A minibinder against a bltD operon regulator from Anaerostipes rhamnosivorans

The target, possibly a single domain of the regulator: MQKDFSQIEILKTPAQYYIATHSSSADDKIVAIKISELLMHCDKLGIKSPYNIGFLQSAVDIHQGIYDNYLHVYMLFDTPPKKITYTTKPEGHYLYAYHHGHWDTIGETYYKILAYSEEHKLTLGTSFYETTILDELTRSGYDNYETQISVQIMDMDK

The starting binder, 66 residues long: PRRRARRALFAFNYFRRHHPDATFSQALLVLFLFLDYLDENGEDVDDEDADEPFEEIIREVLGAAQ

Computed backbone of the complex, before any changes:
């Protein structure tokens, strides 16, 4: 049996803050409407995020092999956004994994995280943070898509 | 359909990063025009196969703002 954990790292991450949507459906147009509603609301309040918008994936779904339940889009901040209800992404140790290429295979990266956690007897948090990294490499033609997936390691934060 | 949500978010993030001076209205128009393109072409679109149509949509949206 071959285990490849070369793309996994554990980093202590300072507290961050996010605003998430809730969609009744993972349909792409419904998700796009929720993105537009979030952005228009933030624009009206003068709130801006320095980060790409991403997906919050439920640990329940991930453990069941469901990687495409797009019910929550999140906008991330390094300081608490004002005038709006936010959720704290706690300071702590996070497992980071990077998925290269098409999302049809993203389940392999989620599985690597679960396999790593099982082998090292780690307790993972309830939310997986999935964010596509967009950069100038697409214009250079070498690395097209990179998706960062992270989850808190609960038994390292005491 | 489920695959398209990630493609839509990728396209939106890409547009915002490469055209930071664009308005929210322009970004939303690009997003929905790209979703319409995907509907019309019906299938999964590889990242590189989508780049040219996506760049054309961007040019059209930004050009119309002149």
């Amino acid at each position: 049996m071959q285990k490849d954990f070369s793309q996994i790292e554990i980093l202590k991450t300072p507290a961050q803050y996010y605003i998430a949507t809730h969609s009744s459906s993972a349909d792409d147009k419904i998700v796009a409407i929720k993105i537009s509603e979030l952005l228009m609301h933030c624009d009206k309040l003068g709130i801006k995020s320095p980060y790409n918008i991403g997906f919050l994936q439920s640990a329940v779904d991930i453990h069941q092999g469901i990687y495409d339940n797009y019910l929550h889009v999140y906008m991330l901040f390094d300081t608490p956004p004002k005038k709006i209800t936010y959720t704290t992404k706690p300071e702590g140790h996070y497992l980071y994994a990077y998925h290269h290429g098409h999302w049809d295979t993203i389940g392999e990266t989620y599985y690597k995280i679960l396999a790593y956690s099982e082998e090292h007897k780690l307790t993972l948090g309830t939310s997986f943070y999935e964010t596509t990294i967009l950069d100038e490499l697409t214009r250079s033609g070498y690395d097209n898509y990179e998706t960062q997936i992270s989850v808190q390691i609960m038994d390292m934060d005491k | 359909p489920r695959r398209r949500a990630r493609r839509a978010l990728f396209a939106f993030n890409y547009f915002r990063r490469h055209h930071p001076d664009a308005t929210f209205s322009q970004a939303l128009l690009v997003l929905f025009l790209f979703l319409d393109y995907l509907d019309e072409n019906g299938e999964d679109v590889d990242d590189e196969d989508a780049d040219e149509p996506f760049e054309e949509i961007i040019r059209e949206v930004l050009g119309a703002a002149q």

The site combines a hydrophobic stretch of the target around Ile53 and Phe55, an aromatic region with Tyr70, Trp103 and Tyr145, and a helix bearing Ala32, Ser36 and Leu39. The binder lays its first helix across the first two regions and its second against the target helix. Nothing here has been measured: the structures and all changes in binding are computed.

Mutant 1. R6Y, R7K, L9E and D36E together give a much lower predicted affinity than the starting design, our first incumbent. Binder Arg6 normally forms a salt bridge with target Glu130, while binder Leu9 rests on target Ile53, Gly54 and Phe55. The mutant has no reliable placement. Losing the bridge and putting a charge on hydrophobic surface are plausible causes, since the other two positions only graze the target.

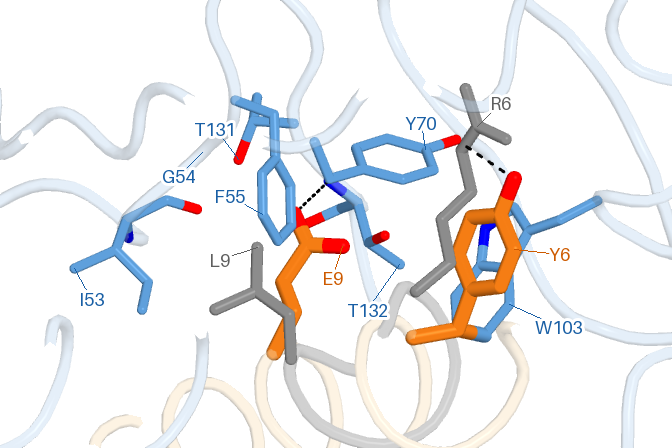
R6Y and L9E near target Ile53, Phe55, Tyr70 and Trp103, with old side chains gray, new ones orange and target residues blue. Here and below, any dashes link polar atoms that lie close in one sampled model; some don't hold up in repeat predictions, and the text doesn't count them.

Mutant 2. R16Q leaves the modelled interaction about as strong as before. Binder Arg16 only brushes target Leu39, and glutamine finds no lasting partner, so little seems to be at stake. A hydrogen bond appears between binder Asp47 and target His102 without evident benefit, and the incumbent stays.

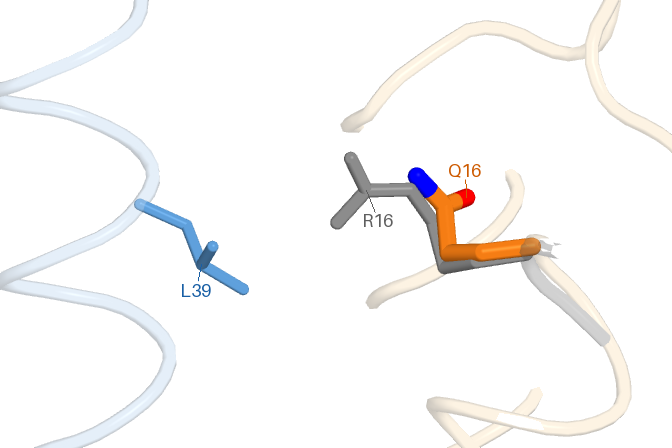
R16Q beside target Leu39.

Mutant 3. With R6Q, L9W, F10M and L28K, predicted affinity is far lower. The original side chains all sit in the interface, including binder Phe10 against target Trp103, Thr132 and Tyr145, and binder Leu28 against target Ser36 and Met40. No dependable complex emerges, so lost charge at position 6, crowding at 9 and disturbed packing at 10 or 28 all remain possible explanations.

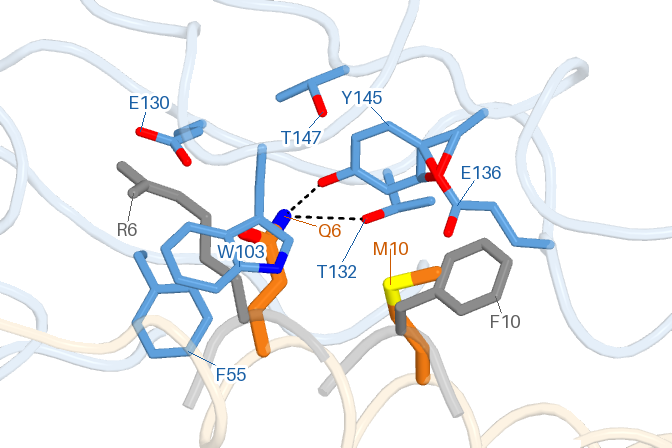
R6Q and F10M among target Phe55, Trp103, Glu130 and Tyr145.

Mutant 4. R3K, N13F, H18D and D47F make the modelled interaction much weaker, and the binder's position becomes uncertain. Of the replaced residues, only Asn13 is well engaged, lying against target Asn52 and hydrogen bonding to the backbone of target Ile53. Phenylalanine cannot make that bond, so N13F is the leading suspect, although it is not tested alone.

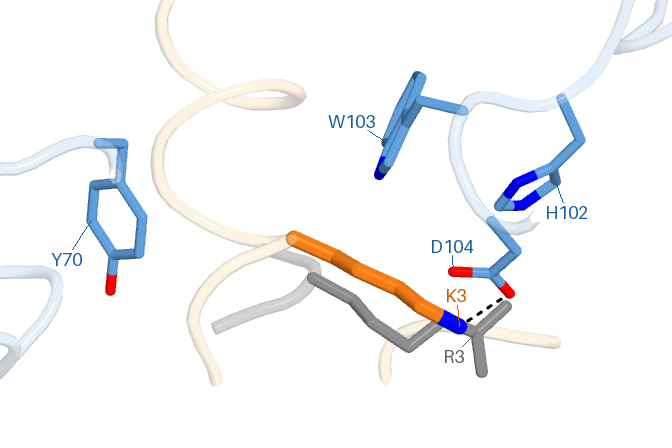
R3K near target Tyr70, His102, Trp103 and Asp104.

Mutant 5. For R3D, predicted affinity is higher, and this mutant becomes the incumbent. In the loop before the first helix, binder Arg3 hardly reaches target Tyr70. Aspartate hydrogen bonds to that tyrosine and to the backbone of target Asp104, and it leans on target Trp103. A short hydrogen bond acceptor apparently fits this corner better. Elsewhere, binder Arg4 gains a salt bridge to target Asp28, and binder Asp51 a hydrogen bond to the backbone of target Gly141.

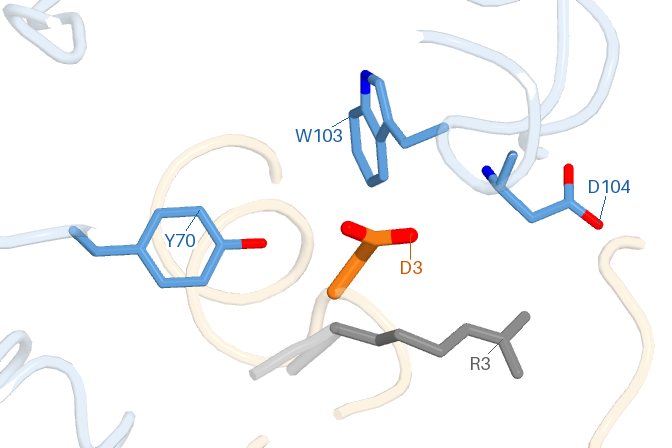
R3D with target Tyr70, Trp103 and Asp104.

Mutant 6. D51V makes no appreciable difference to predicted affinity and is not kept. This third-helix position exchanges its bond to target Gly141 for nonpolar contact with target Leu137, while binder Phe10 and Arg17 shift from target Leu134 toward Asp135. The gains and losses may simply cancel.

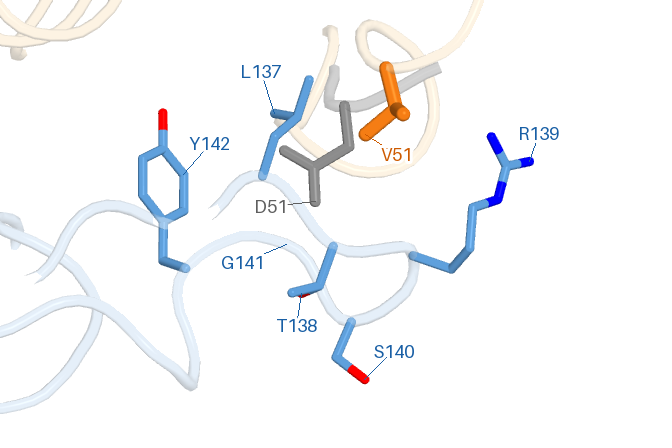
D51V beside the target segment from Leu137 to Tyr142.

Mutant 7. On N13D alone, the modelled interaction gets much weaker. Binder Asn13 had bonded to the backbone of target Ile53, and the mutant cannot be placed with confidence. Aspartate has nearly the same shape but is charged and lacks the amide's hydrogen bond donor, which suggests that this spot needs a neutral donor.

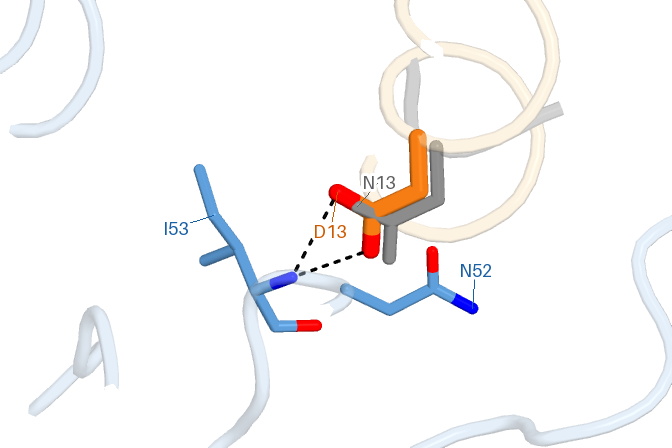
N13D next to target Asn52 and Ile53.

Mutant 8. Combining A5E, R6M, F24Y and L28M sends predicted affinity far lower, with no trustworthy structure to inspect. In the incumbent, binder Ala5 lies against target Asp28, Val31 and Tyr70, where glutamate could be both crowded and repelled. Methionine at position 6 cannot reproduce arginine's polar bonds. The two second-helix mutations, facing target Leu39 and Ser36, may also contribute.

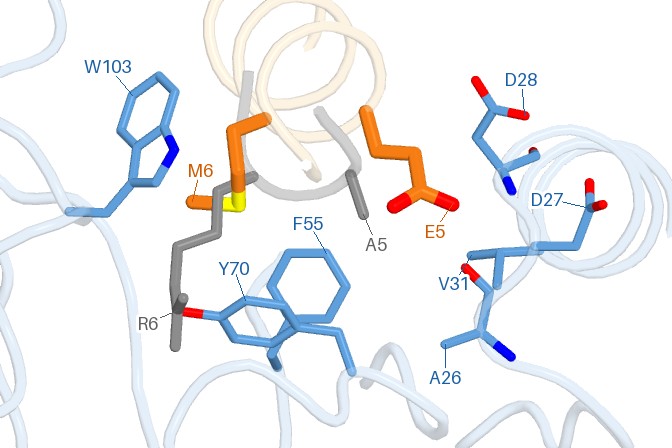
R6M and A5E near target Asp28, Val31, Phe55, Tyr70 and Trp103.

Mutant 9. A5D, R6I, R17F and D51N yield a weaker modelled interaction. Binder Ile6 still touches target Phe55, Tyr70 and Trp103, but the salt bridge to target Glu130 and the hydrogen bonds to target Tyr70 and the Tyr67 backbone are gone. Binder Asp5 retains only target Val31, binder Phe17 trades a backbone bond for packing along target Leu134 to Glu136, and binder Asn51 bonds to target Ser140. Packing alone may be insufficient at position 6, though the effects cannot be separated.

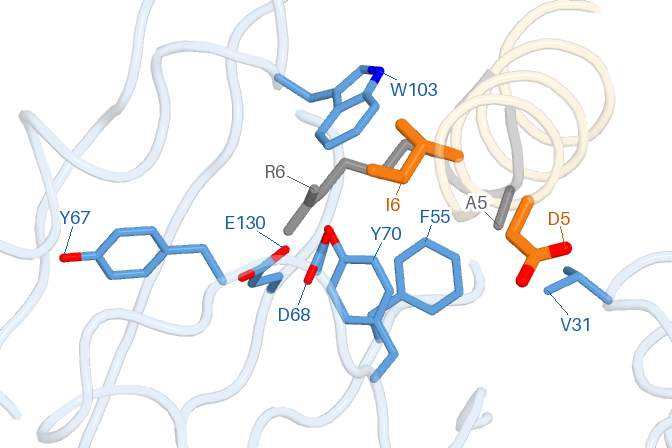
R6I and A5D among target Val31, Phe55, Tyr70, Trp103 and Glu130.

Mutant 10. R6S by itself lowers predicted affinity. Of arginine's whole network, serine keeps only the contact with target Trp103. Binder Arg2 moves in to meet target Tyr70 and pair with Glu130, perhaps softening the loss. The pocket seems to favor a positive charge delivered from position 6.

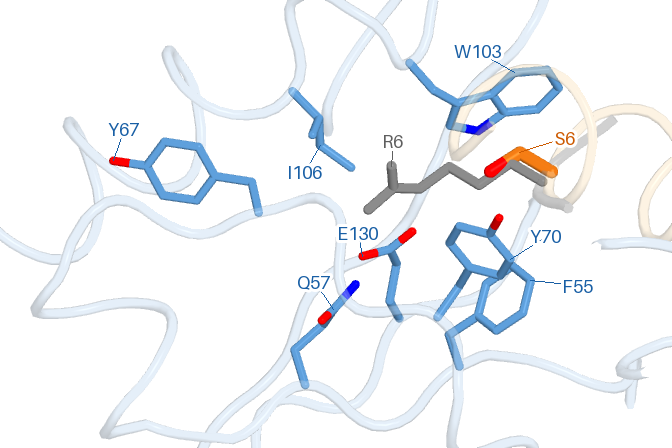
R6S with target Phe55, Tyr67, Tyr70, Trp103 and Glu130.

Mutant 11. After R6K, L9F, N13Y and A50R, the modelled interaction is far weaker and no convincing arrangement is found. Lysine keeps the charge facing target Glu130 but lacks arginine's flat, hydrogen bonding head. The new rings at binder positions 9 and 13 may be too bulky beside target Ile53, whereas binder Ala50 had no regular partner to lose. Lysine cannot be judged separately here.

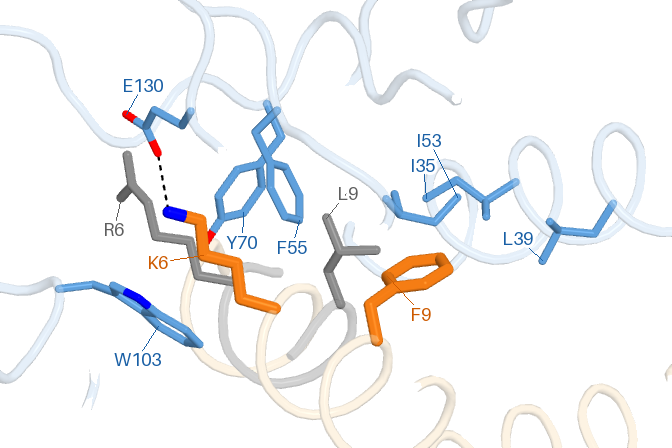
R6K and L9F near target Ile53, Phe55, Tyr70, Trp103 and Glu130.

Mutant 12. With F24V, the modelled interaction gets stronger, and the mutation joins R3D in the incumbent. On the second helix, binder Phe24 was contacting only target Leu39, while valine meets both Leu39 and Asp43. Binder Leu31 also reaches target Ile35, and binder Arg7 gains packing and a hydrogen bond with target Tyr142. The smaller side chain may let the binder settle more closely.

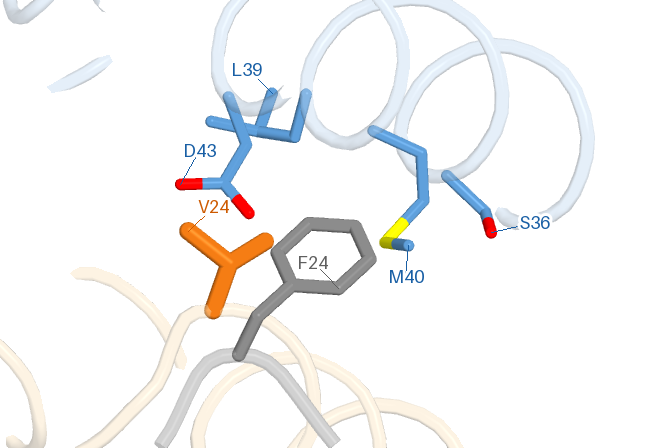
F24V against target Ser36, Leu39, Met40 and Asp43.

Mutant 13. R7K, F10R, L35Q and E55L bring a higher predicted affinity, and all are carried forward. Binder Arg10 preserves phenylalanine's contacts with target Trp103, Thr132 and Tyr145, adding hydrogen bonds to target Tyr145 and the backbones of Leu134 and Asn144. Binder Lys7 bonds to target Tyr142 and Tyr145, giving up His102. Binder Gln35 adds a hydrogen bond to target Asp28, and binder Leu55 covers target Leu137 and Thr138, where glutamate had no stable contact. Each change looks chemically sensible, but none can take sole credit.

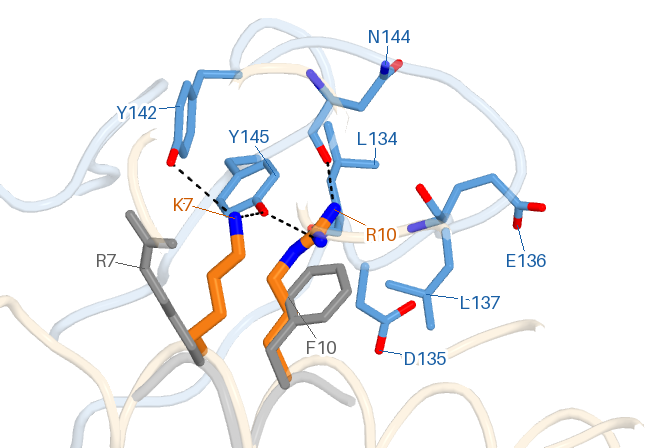
F10R and R7K with target Leu134, Asp135, Tyr142, Asn144 and Tyr145.

Mutant 14. D3R, N13M, D39W and D46N leave predicted affinity much lower. The binder shifts, and its Arg3 pairs with target Asp104 in place of the contacts with Tyr70 and Trp103. Binder Met13 touches target Ile53 without the backbone bond, binder Trp39 touches target Lys29 without the former salt bridge, and binder Asn46 is unengaged. Binder Lys7 also loses its hydrogen bonds, so the cost may be spread over several polar anchors.

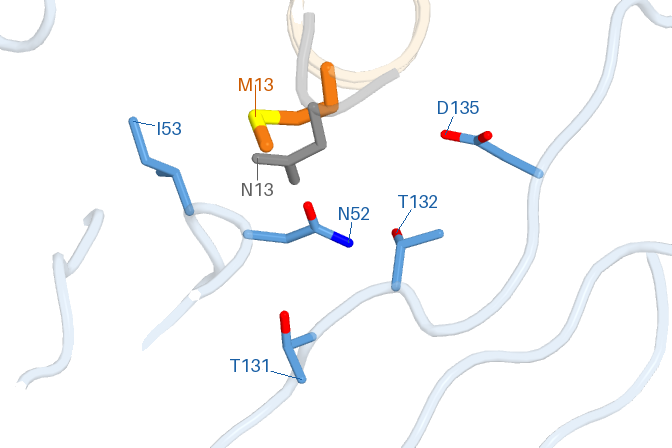
N13M near target Asn52, Ile53, Thr132 and Asp135.

Mutant 15. The single mutation L38H makes the modelled interaction far weaker. Binder Leu38 only skims target Asp28, and histidine makes no persistent contact, so local contacts do not explain the result. Binder Lys7, Arg10 and Arg16 lose hydrogen bonds elsewhere, hinting that the leucine may help hold the binder's own helices in position.

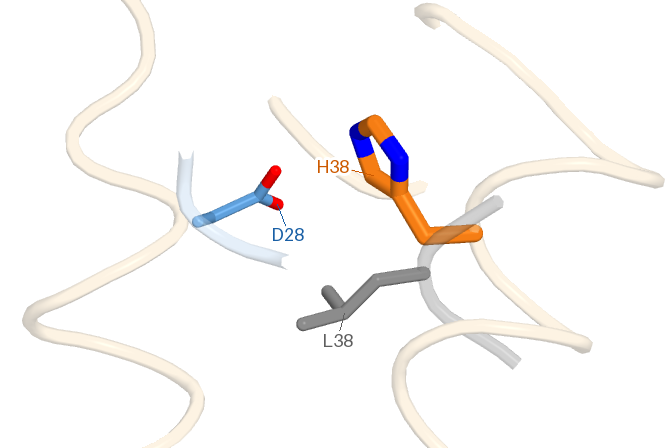
L38H beside target Asp28.

Mutant 16. With L9I, N13D, H18Y and V24E, predicted affinity is much lower. The binder adopts a different orientation, in which its Ile9 meets target Ile35 and Ile53 but leaves Gly54 and Phe55. Binder Asp13 and Tyr18 have no consistent partners, and binder Glu24 leaves target Leu39 and Asp43 to pair with Lys44. N13D was very damaging alone in an earlier incumbent and could account for much of this.

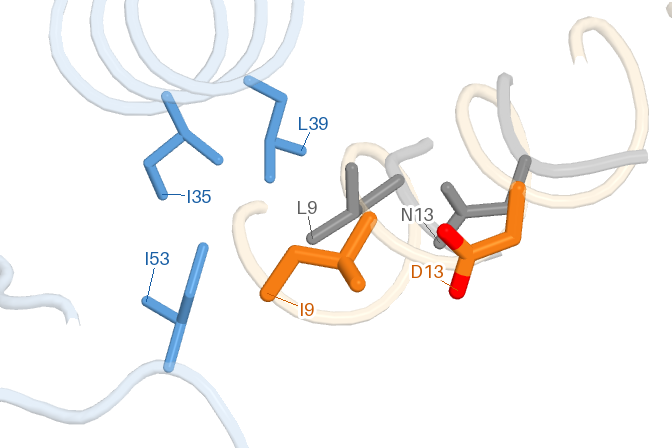
L9I and N13D near target Ile35, Leu39 and Ile53, with the old binder superimposed on the new pose.

The best design is mutant 13, which carries R3D, R7K, F10R, F24V, L35Q and E55L. Its interface is modelled with confidence, and its predicted affinity is far higher than that of the starting binder.

Its sequence: PRDRARKALRAFNYFRRHHPDATVSQALLVLFLFQDYLDENGEDVDDEDADEPFLEIIREVLGAAQ

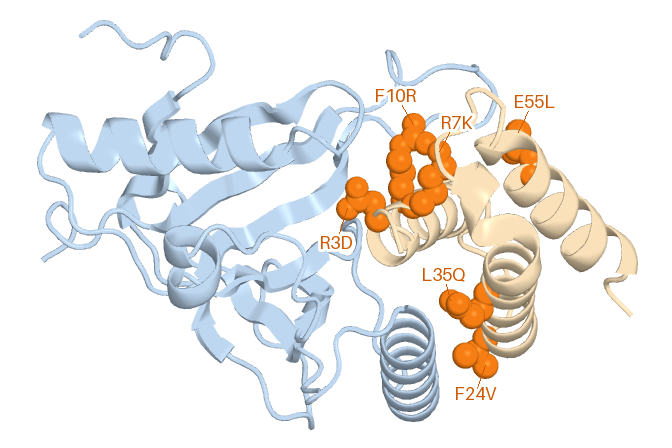
The whole final complex, with the target pale blue, the binder pale orange and side chains that differ from the start as orange spheres.

The predictions favor an interface built on the binder's first helix. Position 6 calls for arginine, which lies among the target's aromatic rings while pairing with its Glu130. Position 13 calls for asparagine, a neutral amide that bonds to the backbone of target Ile53. Single mutations support both choices. Leucine at 9 suits the patch from target Ile53 to Phe55, although its replacements are only tested in combination.

Around that core, the predictions favor aspartate at binder position 3, beside target Tyr70, and a compact hydrophobic residue at 24, against the target helix. Binder Lys7, Arg10, Gln35 and Leu55 are favored as a group, the first three supplying hydrogen bonds and the last nonpolar cover for target Leu137. The changes to avoid are removing binder Arg6, making position 13 acidic and replacing Leu38 with histidine, even though that leucine is hardly in the interface. Less certainly, the predictions also argue against acids at binder positions 5 and 9 and bulky rings at 9 and 13.